The binder covered a patch of helix and loop on its target, a Bet v I/Major latex protein domain-containing protein. Much of this surface was nonpolar, with lysines and glutamates scattered around it. All structures and changes in binding described here were predicted by computation, and none was measured.

Target sequence: MASGSWTLEIESSVEASRLFKAAVLDWHSLAPKIAPEIVVSGAVIEGEGSVGAVRQLNFSPALPFGYVKERLDFVDMDKFECKQTLVEGGHIGSKLETATTHFKFQPAAGGGCVLKVVTTYKLLPGAEDDQGETMKSKETVTGIIKAAEAYLLANPDAYL

Starting design, an 87-residue minibinder: MVEKLKKMSDSQLERFGILLYMFGAISGLESGYSSEETEEAVKNFVEDFKKKSDEEKEKLVDKMFEIFKGHEDVLEKIADNILKQAN

The predicted pose of the binder on its target:
């Protein structure tokens, strides 16, 4: 049984608090508003949006996945830090047994922030660790962060 | 498509590029921005589009549709949605 991890670091001119809220904590609500052609809808389907909450994103029929469900495992609002686990959908059950992502938005001395992302995963028996899929995952997270960033720059009163 | 992109502000063009990048990544498509980091790829798209003639803009859009073959209606809807969201 193979396991792996990948890391990603992204710089932003937007404050850590705003980006953390928009790109991570509230992404299930924001994504359908700014990218409905990719994410058709999103909701908290279990819990109330705090630790233990499960969020579901439903994707456009044009995408290879119908949905994902992600549980919020840990949140620190003072450090702009959380962990979430992909519990259903996407590659879970076909290629992945588990996948957990740690996000930390570190405020930068000159303004803005640096986001550090660490994902750890276990492959199902018979699945191959595919470097191409790792790259696509990094690109997906980068796209999400940059979409949220662009929204926040265009909407300076959002997620204060 | 070209006429829609010509109506976009710099920030709208940037959002269009970001959403195409995200769609391509999730879909497993080869990115038209493959040789560059995400920020560099998006910046180059905006600058390249703006300084092209109308004929060159049409060629750029043709290349974009070639990369995203089979998803042209999604790209049109992304552009339409961005144009509804002023700014």
């Amino acid at each position: 049984m193979a396991s792996g991890s990948w890391t990603l670091e992204i710089e932003s001119s937007v404050e850590a608090s705003r980006l953390f809220k928009a790109a991570v904590l509230d992404w299930h609500s924001l994504a359908p508003k700014i990218a409905p052609e990719i994410v058709v809808s999103g909701a908290v389907i279990e819990g109330e949006g705090s630790v233990g909450a499960v969020r579901q994103l439903n994707f456009s029929p044009a995408l290879p996945f119908g949905y994902v469900k992600e549980r919020l495992d840990f949140v620190d609002m003072d450090k702009f830090e959380c962990k979430q686990t992909l519990v259903e959908g996407g590659h879970i059950g076909s290629k992945l047994e588990t996948a957990t992502t740690h996000f930390k938005f570190q405020p930068a001395a000159g303004g803005g922030c640096v986001l550090k992302v660490v994902t750890t995963y276990k492959l199902l028996p018979g699945a191959e660790d595919d470097q191409g899929e790792t790259m696509k995952s990094k690109e997906t997270v980068t796209g999400i962060i940059k979409a949220a960033e662009a929204y926040l720059l265009a909407n300076p009163d959002a997620y204060l | 498509m070209v006429e829609k992109l010509k109506k976009m502000s710099d920030s709208q063009l940037e959002r269009f590029g970001i959403l195409l990048y995200m769609f391509g990544a999730i879909s497993g498509l080869e990115s038209g921005y493959s040789s560059e980091e995400t920020e560099e790829a998006v910046k180059n798209f905006v600058e390249d589009f703006k300084k092209k003639s109308d004929e060159e803009k049409e060629k750029l859009v043709d290349k974009m549709f070639e990369i995203f073959k089979g998803h042209e209606d999604v790209l049109e809807k992304i552009a339409d949605n961005i144009l509804k969201q002023a700014n």

At the start, the binder's second helix supplied most of the interface. Its Ile18, Tyr21, Met22, Ala25 and Ile26 lay along the target helix running from Glu139 to Ala147, while its Leu19, Met22, Phe23 and Ile26 met target loops around Ala35, Ile38 and Leu63. From the fifth helix, binder Ile78, Asn81 and Gln85 reached the target between Lys33 and Glu37. Each candidate was made from the best design so far and compared with it, and all mutations were in the binder.

The first candidate, Ile18Met with Tyr21His, was predicted to be harmful. Ile18 had rested against target Lys146 and Ala147, but methionine kept only Lys146. Histidine likewise held on to target Glu139 while losing the tyrosine's contact with Gly143. Thinner coverage of the target helix may explain the loss, although neither mutation could be blamed individually.

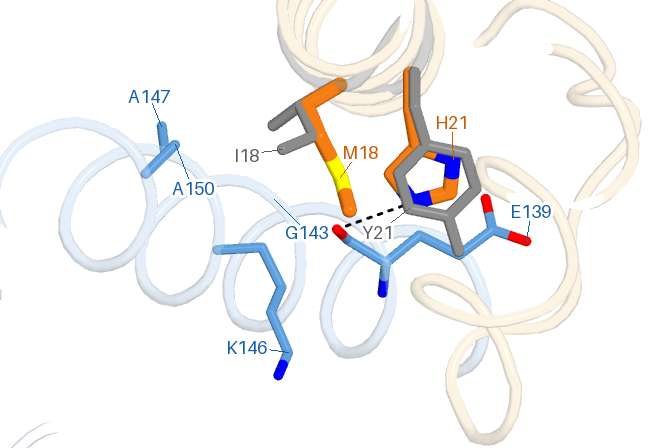
Ile18Met and Tyr21His near target Glu139, Gly143, Lys146 and Ala147, with old side chains in gray, new ones in orange and target residues in blue. These views use one predicted model apiece and draw its polar contacts as dashes; the discussion ignores those that don't recur across predictions.

Ala25Lys, Ile26Leu and Asn81His together were predicted to be harmless, with no clear gain. Lys25 added a salt bridge to the alanine's contact with target Glu139. Leu26 stayed on target Leu63 but exchanged Thr140 for Phe65. His81 kept target Pro36, traded Glu37 for Ile34 and hydrogen-bonded to the Lys33 backbone. These exchanges may have offset one another, and the starting design was retained.

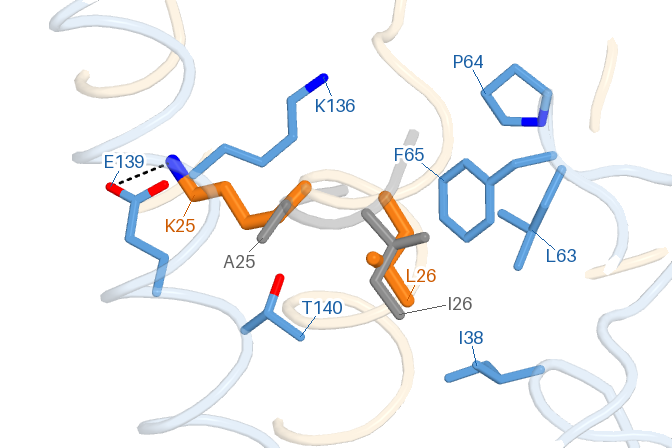
Ile26Leu and Ala25Lys among target Leu63, Phe65, Glu139 and Thr140.

Combining Ile18Lys, Ala25Val and Glu39Gln gave a large predicted loss. The binder could not be placed reliably on the target, so no new contacts could be read. Lysine would have put a positive charge where Ile18 had touched target Lys146, and β-branched valine suits a helix less well than the alanine beside target Glu139. Either could have contributed, whereas binder Glu39 had made no stable contact.

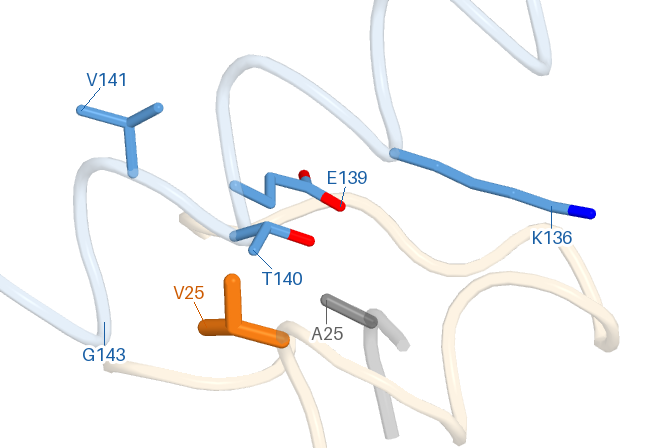
Ala25Val with target Lys136, Glu139, Thr140 and Gly143.

Arg15Leu on its own was predicted to be harmful. The arginine had only grazed target Ala150, whereas leucine settled against Ala147 and Ala150, and binder Ile18 gained a contact with target Gly143. This fuller nonpolar packing did not account for the loss.

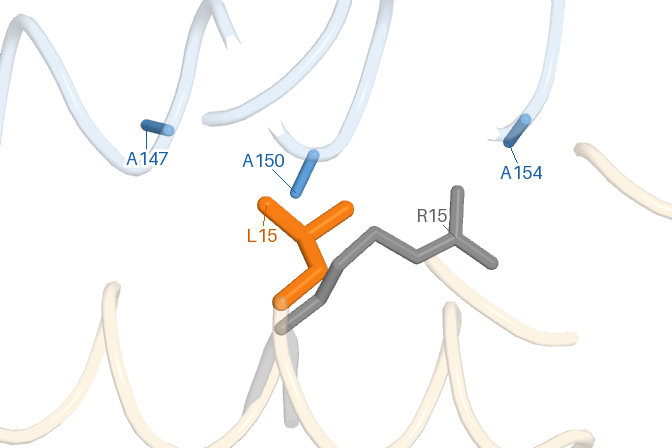
Arg15Leu beside target Ala147, Ala150 and Ala154.

A large loss was predicted for Arg15Met, Leu19Phe and Ala25Gly in combination. Met15 sat more firmly on target Ala150 than arginine had, and Phe19 extended the leucine's contact with target Ala35 to Ile34 and Ala147. Gly25, however, only brushed target Lys136, Glu139 and Thr140, where alanine had pressed on Glu139. Glycine may have loosened the main binding helix, or the phenyl ring may have been too bulky, but the effects were not separated.

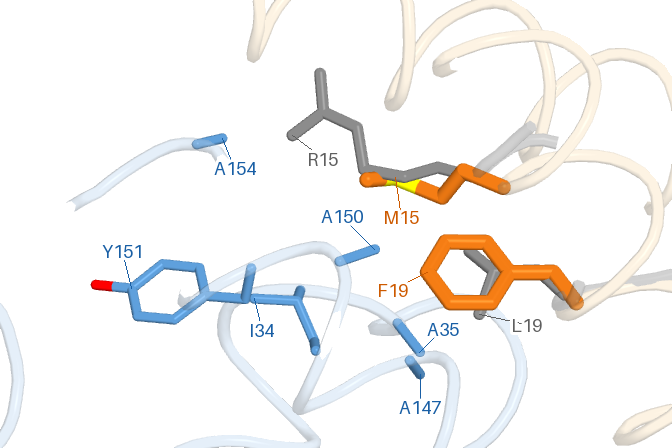
Leu19Phe and Arg15Met near target Ile34, Ala35, Ala147 and Ala150.

Val74Arg, in the fifth helix, brought a predicted loss. Valine had made glancing contact with target Glu37 and Ala62. Arginine instead formed a hydrogen bond to target Ser60, while binder Phe23 lost its contact with target Ala62. An edge hydrogen bond, competing with water, was perhaps poor compensation for that nonpolar packing.

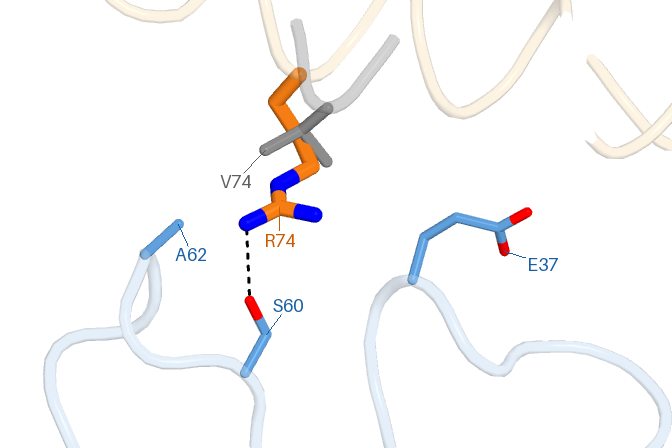
Val74Arg with target Glu37, Ser60 and Ala62.

The pair Leu19Arg and Ile26Val was predicted to be very harmful, and no dependable binding arrangement emerged. Leu19 had lain against target Ala35, and Ile26 against target Leu63 and Thr140. Introducing a charge at one nonpolar contact while shortening the side chain at another could have weakened both ends of the central patch.

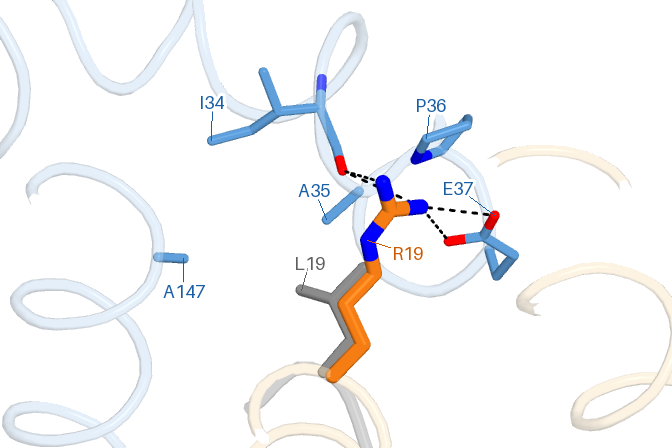
Leu19Arg near target Ile34, Ala35, Pro36 and Glu37.

Ala25Trp with Val74His also produced a large predicted loss, again leaving the binder's position uncertain. Tryptophan is far larger than the alanine that had fitted against target Glu139 and may have held the helices apart. Histidine could also have disturbed the valine's light contact with target Glu37 and Ala62, so the cause remained open.

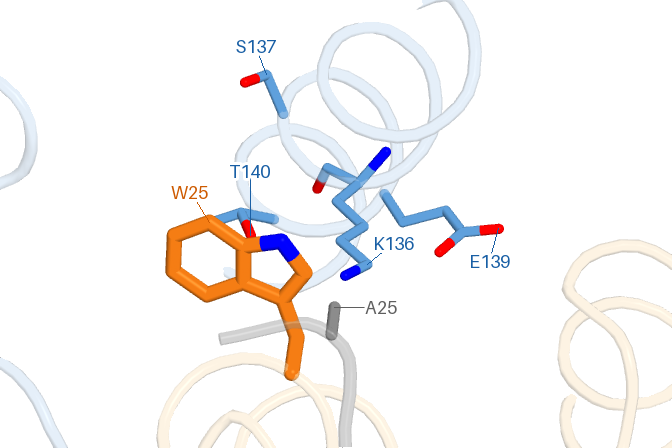
Ala25Trp beside target Lys136, Ser137, Glu139 and Thr140.

Tested alone, Leu19Arg was predicted to be harmful. Arginine preserved the leucine's contact with target Ala35 and added a hydrogen bond to the Ile34 backbone and a salt bridge to Glu37. The cost of drawing a charged group out of water may have exceeded what these bonds returned. The loss was smaller than when Ile26Val was also present, suggesting that the valine had added to the damage.

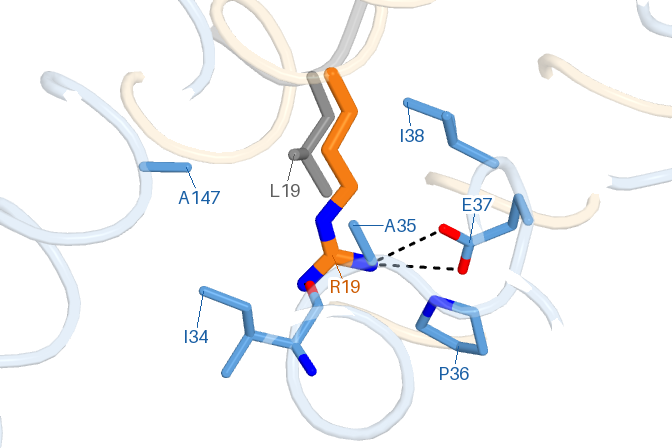
Leu19Arg with target Ile34, Ala35, Glu37 and Ile38.

Tyr21Asn was predicted to be helpful. Tyrosine had lain against target Glu139 and Gly143, whereas asparagine made no lasting contact with the target. Binder Glu39 also came close to target Glu139, normally an unfavorable meeting of like charges. The contacts therefore did not explain the gain, although removing the ring might have eased the fit between the helices. This candidate became the best design so far.

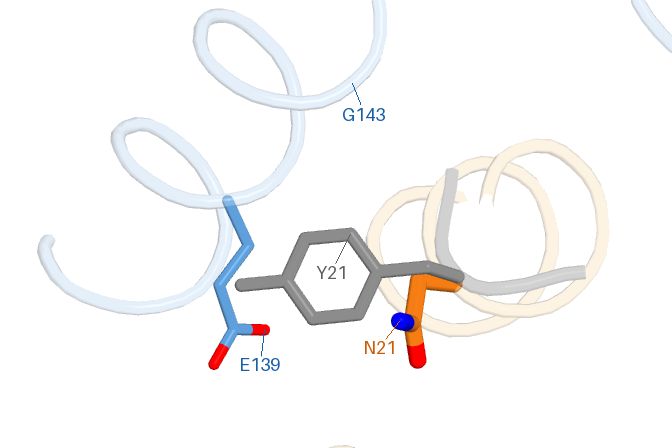
Tyr21Asn opposite target Glu139 and Gly143.

Adding Arg15Met and Ile78Met was predicted to be harmless but no improvement. Met15 contacted target Ala147 and Ala150, where arginine had only skimmed Ala150, and Met78 touched target Glu37 as isoleucine had. Elsewhere, binder Leu19 reached target Ile38 and binder Glu36 reached target Met135. The extra contacts brought no evident benefit, and the mutations were not kept.

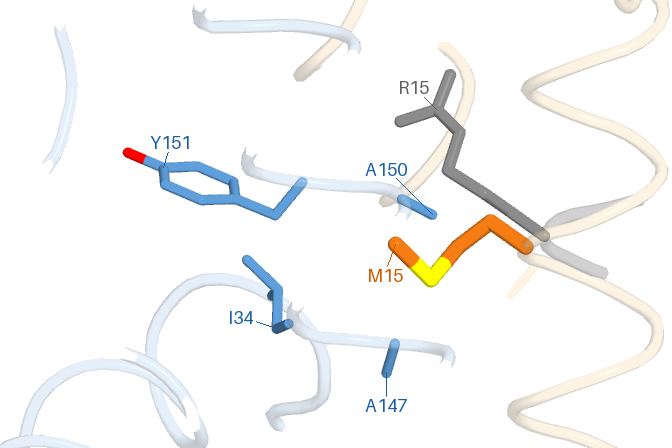
Arg15Met near target Ile34, Ala147, Ala150 and Tyr151.

For Asn87Gln, at the binder's C terminus, the prediction was a loss. Neither amide side chain engaged the target consistently, so the contacts offered no explanation.

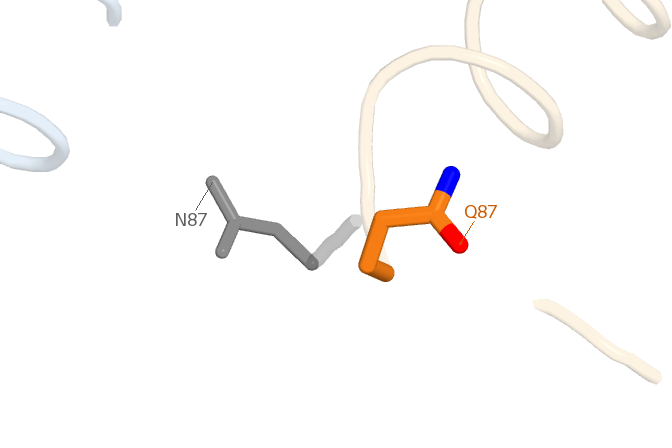
Asn87Gln, with the old binder laid onto the new pose and no target residue close enough to be drawn.

Ile26Met, His71Tyr and Ile78Met together yielded a predicted gain. Met26 retained the isoleucine's contacts with target Leu63 and Thr140 and also reached Ile38 and Phe59, as might suit a long, flexible side chain in a nonpolar recess. Tyr71, in a binder loop, lay against target Ala62, which histidine had hardly reached. Met78 remained on target Glu37. The added packing at positions 26 and 71 was a plausible source of the gain, but neither was tested alone. All three mutations were carried forward.

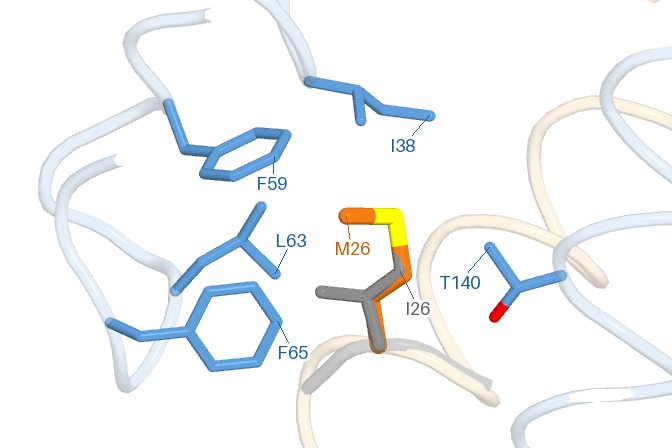
Ile26Met among target Ile38, Phe59, Leu63, Phe65 and Thr140.

Arg15Tyr paired with Met22Leu was predicted to be helpful. Arg15 had by then been resting on target Ala150, and tyrosine covered both Ala147 and Ala150 while hydrogen-bonding to the target's Ile34 backbone. Leu22 kept the methionine's contacts with target Ile38 and Gly143 but exchanged Ile144 for Thr140. Binder Met78 gained target Ile38, and binder Gln85 recovered its bond to the target's Lys33 backbone. Meanwhile, binder Ile18, Leu19 and Ala25 lost contact with target Gly143, Ala35 and Lys136, respectively.

Tyrosine supplied a hydrogen bond that neither leucine nor methionine had made at position 15, which may have mattered, though its effect could not be distinguished from that of Leu22. Both mutations joined the best design so far.

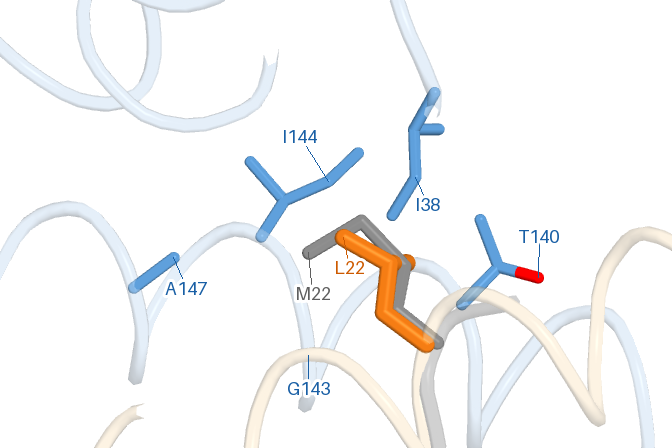
Met22Leu with target Ile38, Thr140, Gly143, Ile144 and Ala147.

Ser27Ala resulted in a predicted loss. Serine and alanine each made only faint contact with target Leu63 and Pro64, and binder Leu22 gained a contact with target Ile144. The hydroxyl may have had a role within the binder, but the interface did not reveal why removing it was unfavorable.

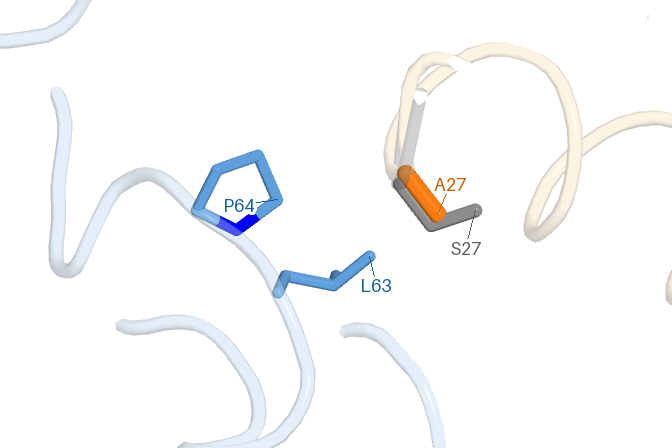
Ser27Ala beside target Leu63 and Pro64.

Ala86Pro was predicted to be harmless, leaving binding about the same. Neither residue had a stable contact with the target, although neighboring binder Gln85 lost its hydrogen bond to the target's Lys33 backbone. Proline disrupts helices, but so near the end of the chain it may have cost little. It was not retained.

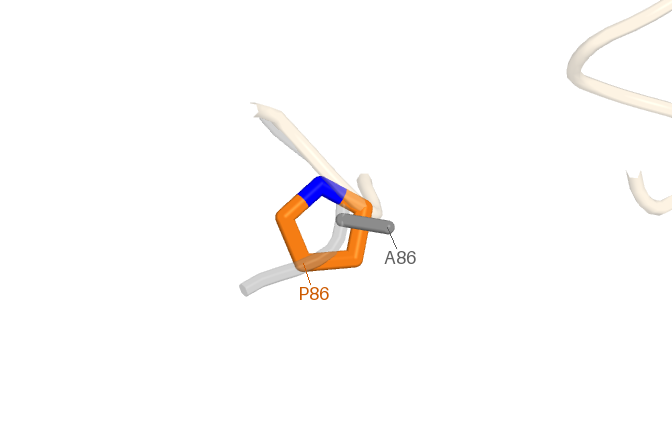
Ala86Pro, with no target residue close enough to be drawn.

The best design overall carried Arg15Tyr, Tyr21Asn, Met22Leu, Ile26Met, His71Tyr and Ile78Met. It showed a large predicted gain over the starting design, and its interface was modelled with confidence.

Final design: MVEKLKKMSDSQLEYFGILLNLFGAMSGLESGYSSEETEEAVKNFVEDFKKKSDEEKEKLVDKMFEIFKGYEDVLEKMADNILKQAN

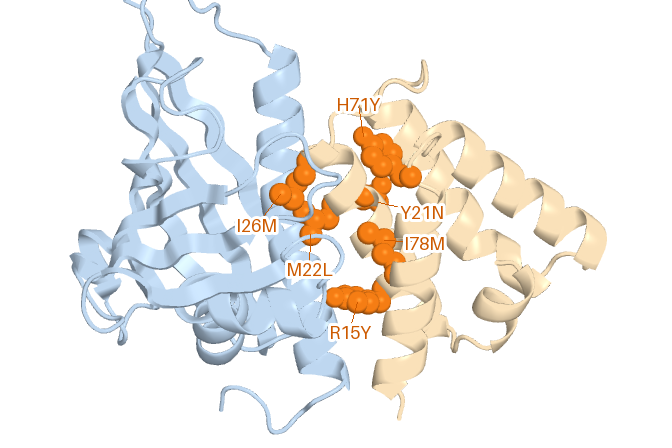
The whole final complex, with the target in pale blue, the binder in pale orange and side chains that differ from the start as orange spheres.

Taken together, the predictions favored a nonpolar face on the binder's second helix. At its center, Leu22, Phe23 and a long, flexible Met26 covered target Ile38, Phe59, Leu63, Phe65 and Thr140. Ile18 lay against target Lys146 and Ala147, and Tyr15 combined an aromatic ring over the target's Ala147 and Ala150 with a hydrogen bond to its Ile34 backbone. Around this core, binder Tyr71 met target Ala62, Met78 met target Glu37 and Ile38, and the amides of Asn81 and Gln85 met target Pro36 and the Lys33 backbone. Support for Tyr15, Leu22, Met26, Tyr71 and Met78 came only from combined mutations. Single mutations favored the small, polar asparagine over tyrosine at binder position 21, and keeping Leu19, Ser27, Val74 and Asn87.

The predictions argued against arginine at binder positions 19 and 74, despite its new polar bonds, and against leucine at 15. Alanine remained a sound choice at 25, facing target Glu139, where lysine was tolerated in one combination but glycine, valine and tryptophan each appeared in a large loss. Lysine at 18 and valine at 26 were suspect on similarly shared evidence. Extra contacts alone did not ensure a predicted gain, and the favored designs paired close nonpolar packing at the center with mostly uncharged side chains at the rim.